Interviewer: The target is a phosphoribosyltransferase domain-containing protein from the Microgenomates group.

Target sequence: MGLWEEEQICPACRRASRYGLKHKYCHEPYGLDGLICLWAYEGLAQKIIKKAKYKHHFDFLSALLVHSSWFTVRPEFGYFLKFLETKPVIVPVPLHPKRLRERGFNQALIISKIFSQIWHLELNDCLMRVKDTGHQVGRTRSERLLALENAFDITPRPPLDPRGGANILLVDDVWTTGATMNECCKTLKKAGVKEVWGLVLAR

Starting minibinder: MSESIAEVIEKFLGDSNDEELRKEFREAAEKLDDKTILKIALEAFVKFADTGEFDPKEFFKSIVESMKKELEQ

Modelled complex:
Amino acid sequence: MGLWEEEQICPACRRASRYGLKHKYCHEPYGLDGLICLWAYEGLAQKIIKKAKYKHHFDFLSALLVHSSWFTVRPEFGYFLKFLETKPVIVPVPLHPKRLRERGFNQALIISKIFSQIWHLELNDCLMRVKDTGHQVGRTRSERLLALENAFDITPRPPLDPRGGANILLVDDVWTTGATMNECCKTLKKAGVKEVWGLVLAR
Amino acid sequence: MSESIAEVIEKFLGDSNDEELRKEFREAAEKLDDKTILKIALEAFVKFADTGEFDPKEFFKSIVESMKKELEQ
């Protein structure tokens, strides 16, 4: 069973982008400026993400997956590393309250804490899901995007830069269609943030 | 300097185990590359996740046993 590094893509069109940058010709209002994917969502990475039921399982396994992805230099991280030099605030993608009650933890928050410690970045858990979007299974991409419209809000005044223009690192465990992360990014950009990169364990 | 895979494993699992088992772990880890140690730890977790219980002490023992078996080959 394998553990495979993932190819980087443009978050707007989902086609190859060596450094994870949004292509200059892909204009999407309020969209992600870049995306980094650590692992292919298959083999061990997929099993670990699916099988980790308890917070302590995911704490350990996400620590292993995150630390191992940064032991070797990966050239495709070059622009992302320059983005990190701007000291972005880490924001986890929120889990729906029903899913949070069932699971007992938000995987994105655990991953966000690890990166906050590794890179000494502020973590702000400021997004909340305010709309029950139902199950996404069986929906087209267009139907998923419509269901997520206005699904997120920013909690009462997080410690973001009061002048606006903060850079954001938006973190989740898995990228599938990108619909959830794109809507989170839209919410943040409408609130006045500057650049937003996404970071996921697996795609 | 970033943490090694072995340091992460011991940090999460080793504190609840006796010092002799931790010494065996470190000795085995010195003889294996990080990629092999990572794969052993992840595969051991997949097995333990299927049982529905997670005992850090038994999990750490399982990792050490698998590392020692790898070194015998």

Designer: Every structure and outcome here comes from prediction, not from measurement.

Interviewer: The first trial changes the binder's Leu13 to Trp, Leu42 to Met, Val46 to Gln and Phe59 to Trp. What happens?

Designer: It scores below the start. Originally, Leu13 in helix 1 and Phe59 in helix 4 rest against target Phe60, while Leu42 and Val46 in helix 3 cover the target's Leu44 to Lys51 stretch. Two tryptophans might crowd Phe60, but the model cannot place this variant reliably.

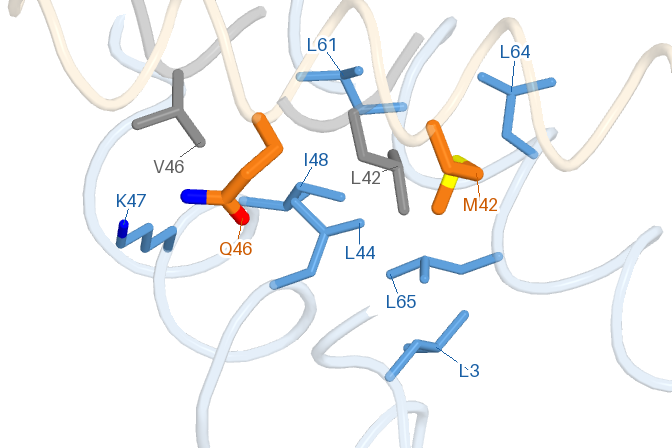
Leu42 to Met and Val46 to Gln near target Leu44, Lys47 and Ile48, with old side chains gray, new ones orange and target residues blue. Dashes in these pictures mark polar contacts in a single prediction; the description keeps to bonds found in a majority of the models.

Interviewer: What about Leu42 to Ile with Asp50 to Tyr?

Designer: That pair is expected to reduce affinity sharply. Tyrosine cannot keep Asp50's salt bridge to target Lys51, and isoleucine branches closer to the backbone, which may fit poorly among target Leu44, Ile48 and Leu64. With no dependable structure, both explanations are tentative.

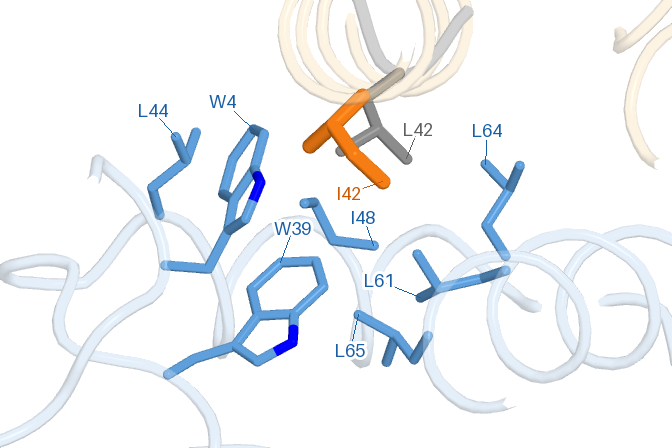
Leu42 to Ile among target Leu44, Ile48 and Leu64.

Interviewer: And Ile5 to Ala with Phe45 to Val?

Designer: It is less likely to bind, by the model. Ile5, in helix 1, lies against target Leu64 and Ser68, whereas alanine only grazes Leu64 and Phe71. In helix 3, valine trades Phe45's contacts with target Ala52, His57 and Leu61 for Phe60. Both probably bury less hydrophobic surface.

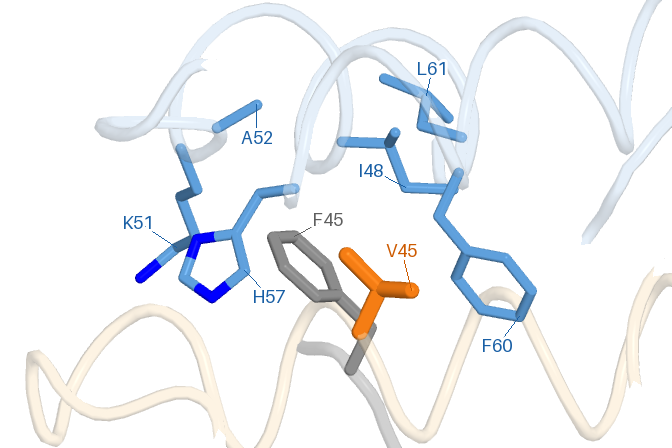
Phe45 to Val near target His57, Phe60 and Leu61.

Interviewer: Next come Ser2 to Gly, Glu3 to Arg, Ile5 to Val and Ala41 to Ile.

Designer: Together they are computed to be unfavorable. In the opening loop, position 2 stays unengaged and arginine loses Glu3's contact with target His67. Valine hardly reaches the surface Ile5 covered. Ile41 gains target Phe60 while binder Leu13 loses it, suggesting an exchange with little net benefit.

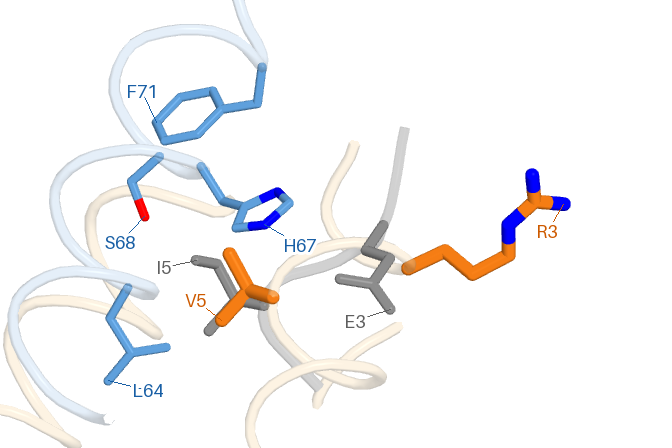
Ile5 to Val and Glu3 to Arg beside target Leu64, His67 and Ser68.

Interviewer: How do Ser2 to Ala, Ile5 to Glu, Phe12 to Val and Phe45 to Met fare?

Designer: They score below the start, still our working design. The binding arrangement is uncertain, but glutamate would bring a charge to the target's oily Leu64, and valine offers less cover than Phe12 gives target Asp59, Phe60 and Ala63. Methionine's effect cannot be separated out.

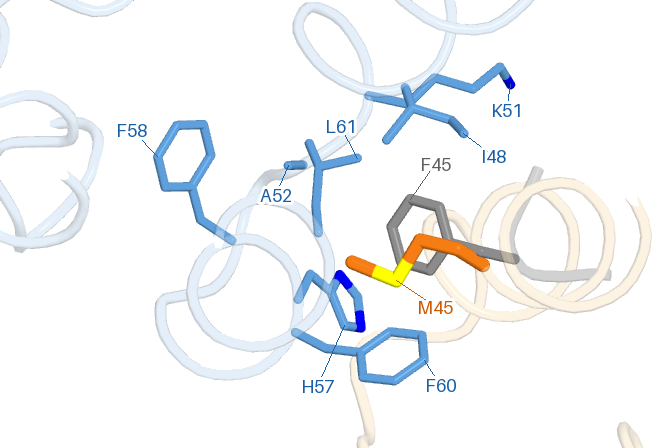
Phe45 to Met near target Ala52, His57 and Leu61.

Interviewer: Suppose we take Glu3 to Ser, Ser4 to Thr, Leu38 to Ser and Leu42 to Thr.

Designer: That is expected to reduce affinity. The two helix 3 leucines share target Leu64, with Leu38 also reaching Leu3. Small polar replacements would probably leave that patch poorly covered, though no trustworthy complex emerges to show it.

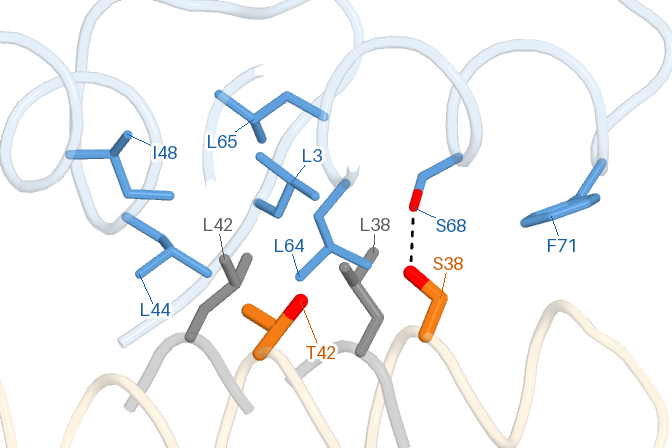
Leu42 to Thr and Leu38 to Ser around target Leu3, Ile48 and Leu64.

Interviewer: What of Asp34 to Glu, Val46 to Asp and Phe54 to Tyr?

Designer: This set is expected to enhance affinity greatly and becomes the working design. Valine merely leaned on target Lys47 and Lys51. Aspartate forms salt bridges with both, adds a backbone hydrogen bond with Lys51 and touches Ile48. Glu34, in helix 3, newly reaches target Phe71, and the loop's Tyr54 meets His56 as well as His57. Charge pairing is an appealing explanation, but no mutation is isolated.

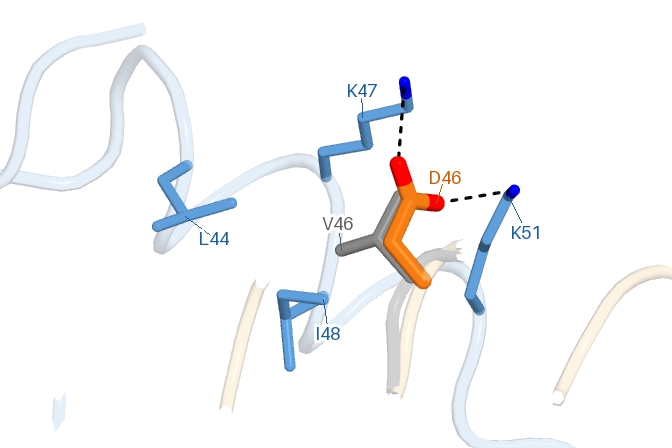
Val46 to Asp beside target Lys47, Ile48 and Lys51.

Interviewer: From there, what do Phe12 to Leu and Ala49 to Glu do?

Designer: They score far below the working design. Leucine removes the broad ring lying over target Phe60. Ala49, in helix 3, just brushes target Lys51, so glutamate could offer charge pairing but may lack room. The prediction is too uncertain to tell.

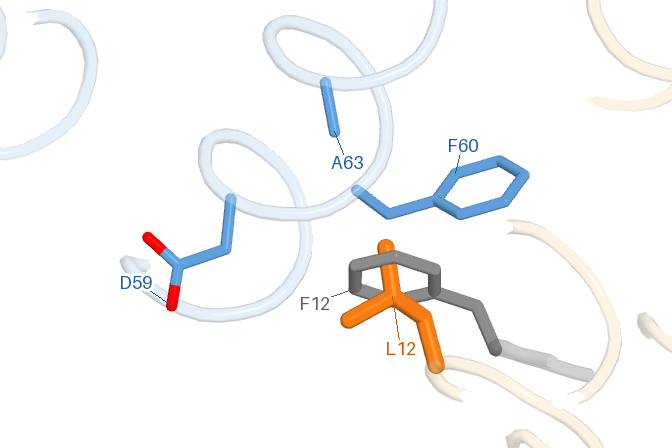
Phe12 to Leu beside target Asp59, Phe60 and Ala63.

Interviewer: The next trial combines Glu34 to Asp, Lys35 to Arg and Phe45 to Gly.

Designer: It is much less likely to bind, by the model. Asp34 and Arg35 both meet target Phe71, but glycine retains only a trace of Phe45's contact with target His57 and Leu61. The binder shifts, and its Ile5 leaves target Leu64 and Ser68. Glycine plausibly opens a cavity and loosens the helix.

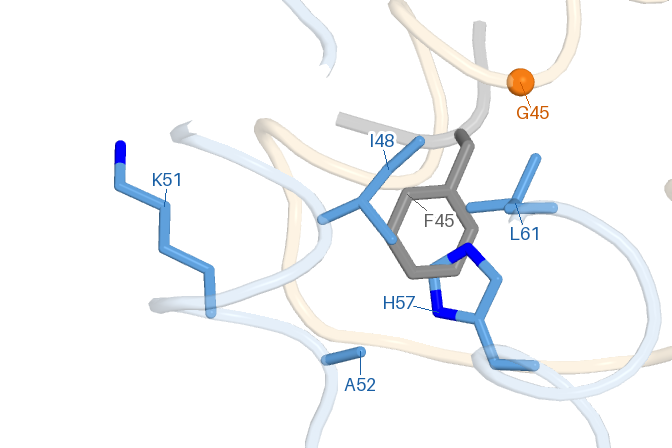
Phe45 to Gly near target Ile48, His57 and Leu61.

Interviewer: And Ile5 to Phe with Glu43 to Phe?

Designer: Those are computed to be strongly unfavorable. Phe5 keeps target Leu64 but loses Ser68, and Phe43, in helix 3, gives up target Leu44. Binder Glu3 and Val8 also lose contacts, suggesting that a ring at position 5 pushes helix 1 out of place.

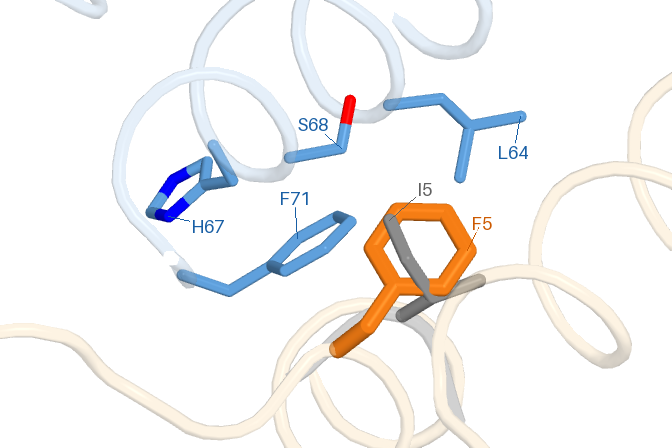
Ile5 to Phe near target Leu64, His67 and Ser68.

Interviewer: How about Leu42 to Ile, Glu43 to Phe and Asp50 to Gln?

Designer: The result scores far below the working design. Ile42 misses target Leu3, Phe43 again finds no lasting partner, and neutral glutamine forfeits the salt bridge to target Lys51. Binder Leu38 and Phe45 lose contacts too, so helix 3 seems less well seated.

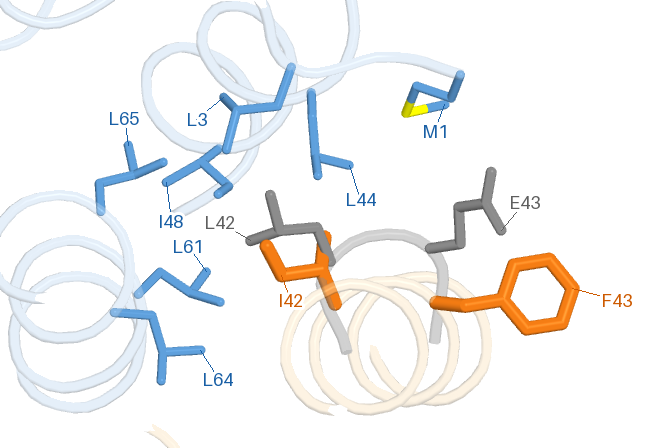
Leu42 to Ile and Glu43 to Phe near target Leu3, Leu44 and Ile48.

Interviewer: Now take Ser2 to Asn, Ser4 to Thr, Lys39 to Leu and Phe59 to Met.

Designer: This is more likely to bind, by the model, and all four carry forward. In helix 3, Leu39 replaces lysine's hydrogen bond to the target's Met1 backbone with hydrophobic contact at Leu3, while binder Ala41 and Leu42 settle onto target Leu64. That may outweigh Asn2 losing the hydrogen bond to target His67 and Met59 only skimming Phe60. Thr4 remains unengaged, and the mixed contacts leave the cause unclear.

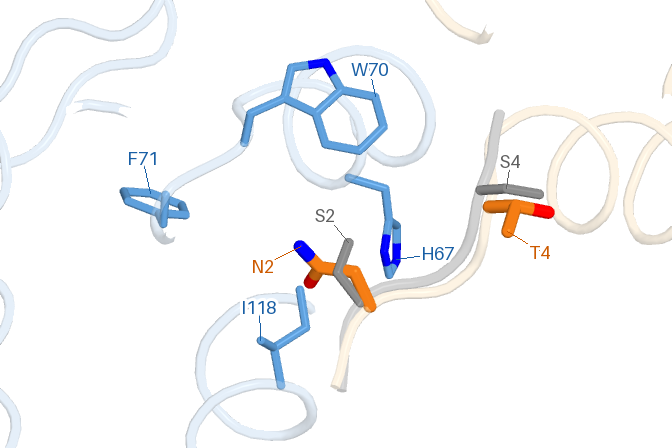
Ser2 to Asn and Ser4 to Thr near target His67 and Ile118.

Interviewer: What happens with Met1 to Ser and Phe45 to Leu?

Designer: The pair scores above the working design and replaces it. Position 1 stays marginal. Leu45 keeps target Ile48 and His57, trading Ala52 for Phe60 and Leu61, and binder Glu53 gains a backbone hydrogen bond with His57. Leucine may suit this hollow better than a rigid ring, although the serine could contribute.

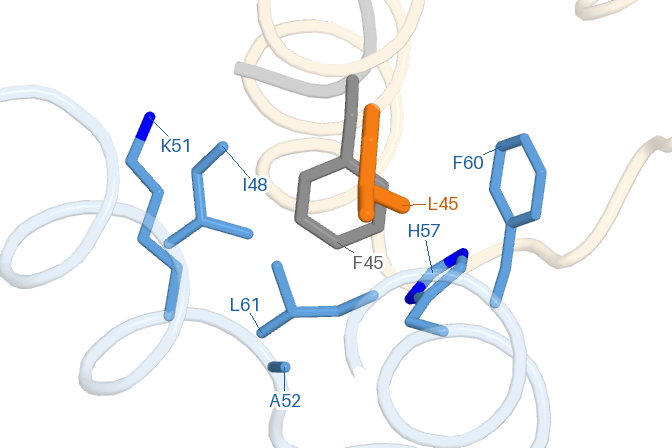
Phe45 to Leu among target Ile48, His57, Phe60 and Leu61.

Interviewer: And Ile5 to Thr with Leu38 to Phe?

Designer: They are expected to reduce affinity substantially. Threonine hydrogen-bonds to target Ser68 but abandons Leu64. Phe38 adds target Trp39 and Leu65, while binder Leu42 moves from Leu65 to Leu44. The extra contacts apparently cannot make up for lost hydrophobic cover at position 5, or the ring itself fits poorly.

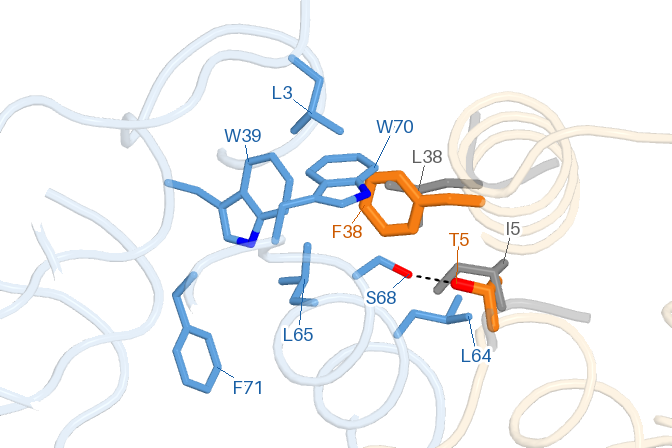
Leu38 to Phe and Ile5 to Thr around target Trp39, Leu64, Leu65 and Ser68.

Interviewer: What about Ile5 to Tyr, Leu13 to Gln, Leu38 to Thr and Asp46 to Tyr?

Designer: That combination is computed to be highly unfavorable. Tyr5 spreads onto target His67 and Phe71, but Gln13 lets go of Phe60, and Thr38 loses Leu3 and Leu64. Tyr46 still touches target Lys47 and Lys51, without the salt bridges or hydrogen bond. Broader contact seems a poor substitute for matched chemistry.

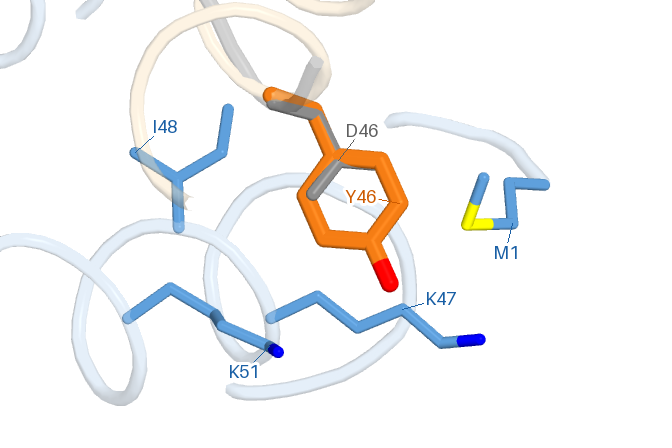
Asp46 to Tyr beside target Lys47, Ile48 and Lys51.

Interviewer: Which design comes out best overall?

Designer: The one completed by Met1 to Ser and Phe45 to Leu, which scores far above the start and has a confidently predicted interface.

Final sequence: SNETIAEVIEKFLGDSNDEELRKEFREAAEKLDEKTILLIALEALDKFADTGEYDPKEMFKSIVESMKKELEQ

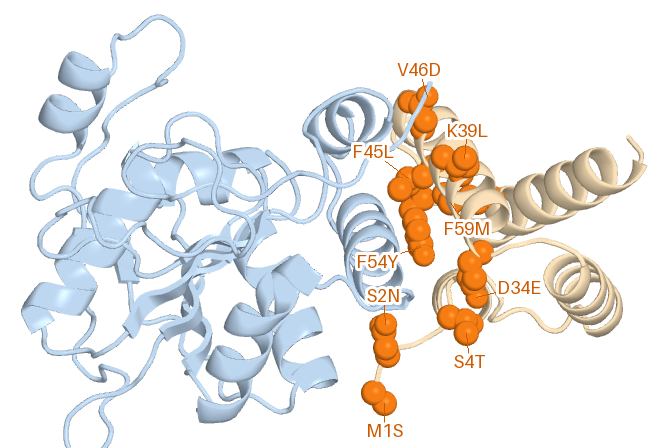
The final complex, with the target pale blue, the binder pale orange and side chains that differ from the start as orange spheres.

Interviewer: What does this target want from a binder?

Designer: The predictions favor hydrophobic cover for the target's Leu3, Ile48, Phe60, Leu61 and Leu64. Binder helix 1 supplies Ile5, Val8, Ile9, Phe12 and Leu13, and helix 3 supplies leucines at 38, 42 and 45 around a small Ala41. Beside that patch, they favor aspartate at 46 for target Lys47 and Lys51, and at 50 for Lys51. At the edges, binder Glu3 meets target His67, Glu53 meets His57 and Tyr54 meets His56.

They disfavor sets that replace Ile5, shrink Phe12, cut position 45 down to valine or glycine, put polar residues in the hydrophobic patch or remove either aspartate's charge. Variants with new aromatic rings at 5, 38 or 43 also score lower. Since every trial combines mutations, each preference for a single position remains an inference.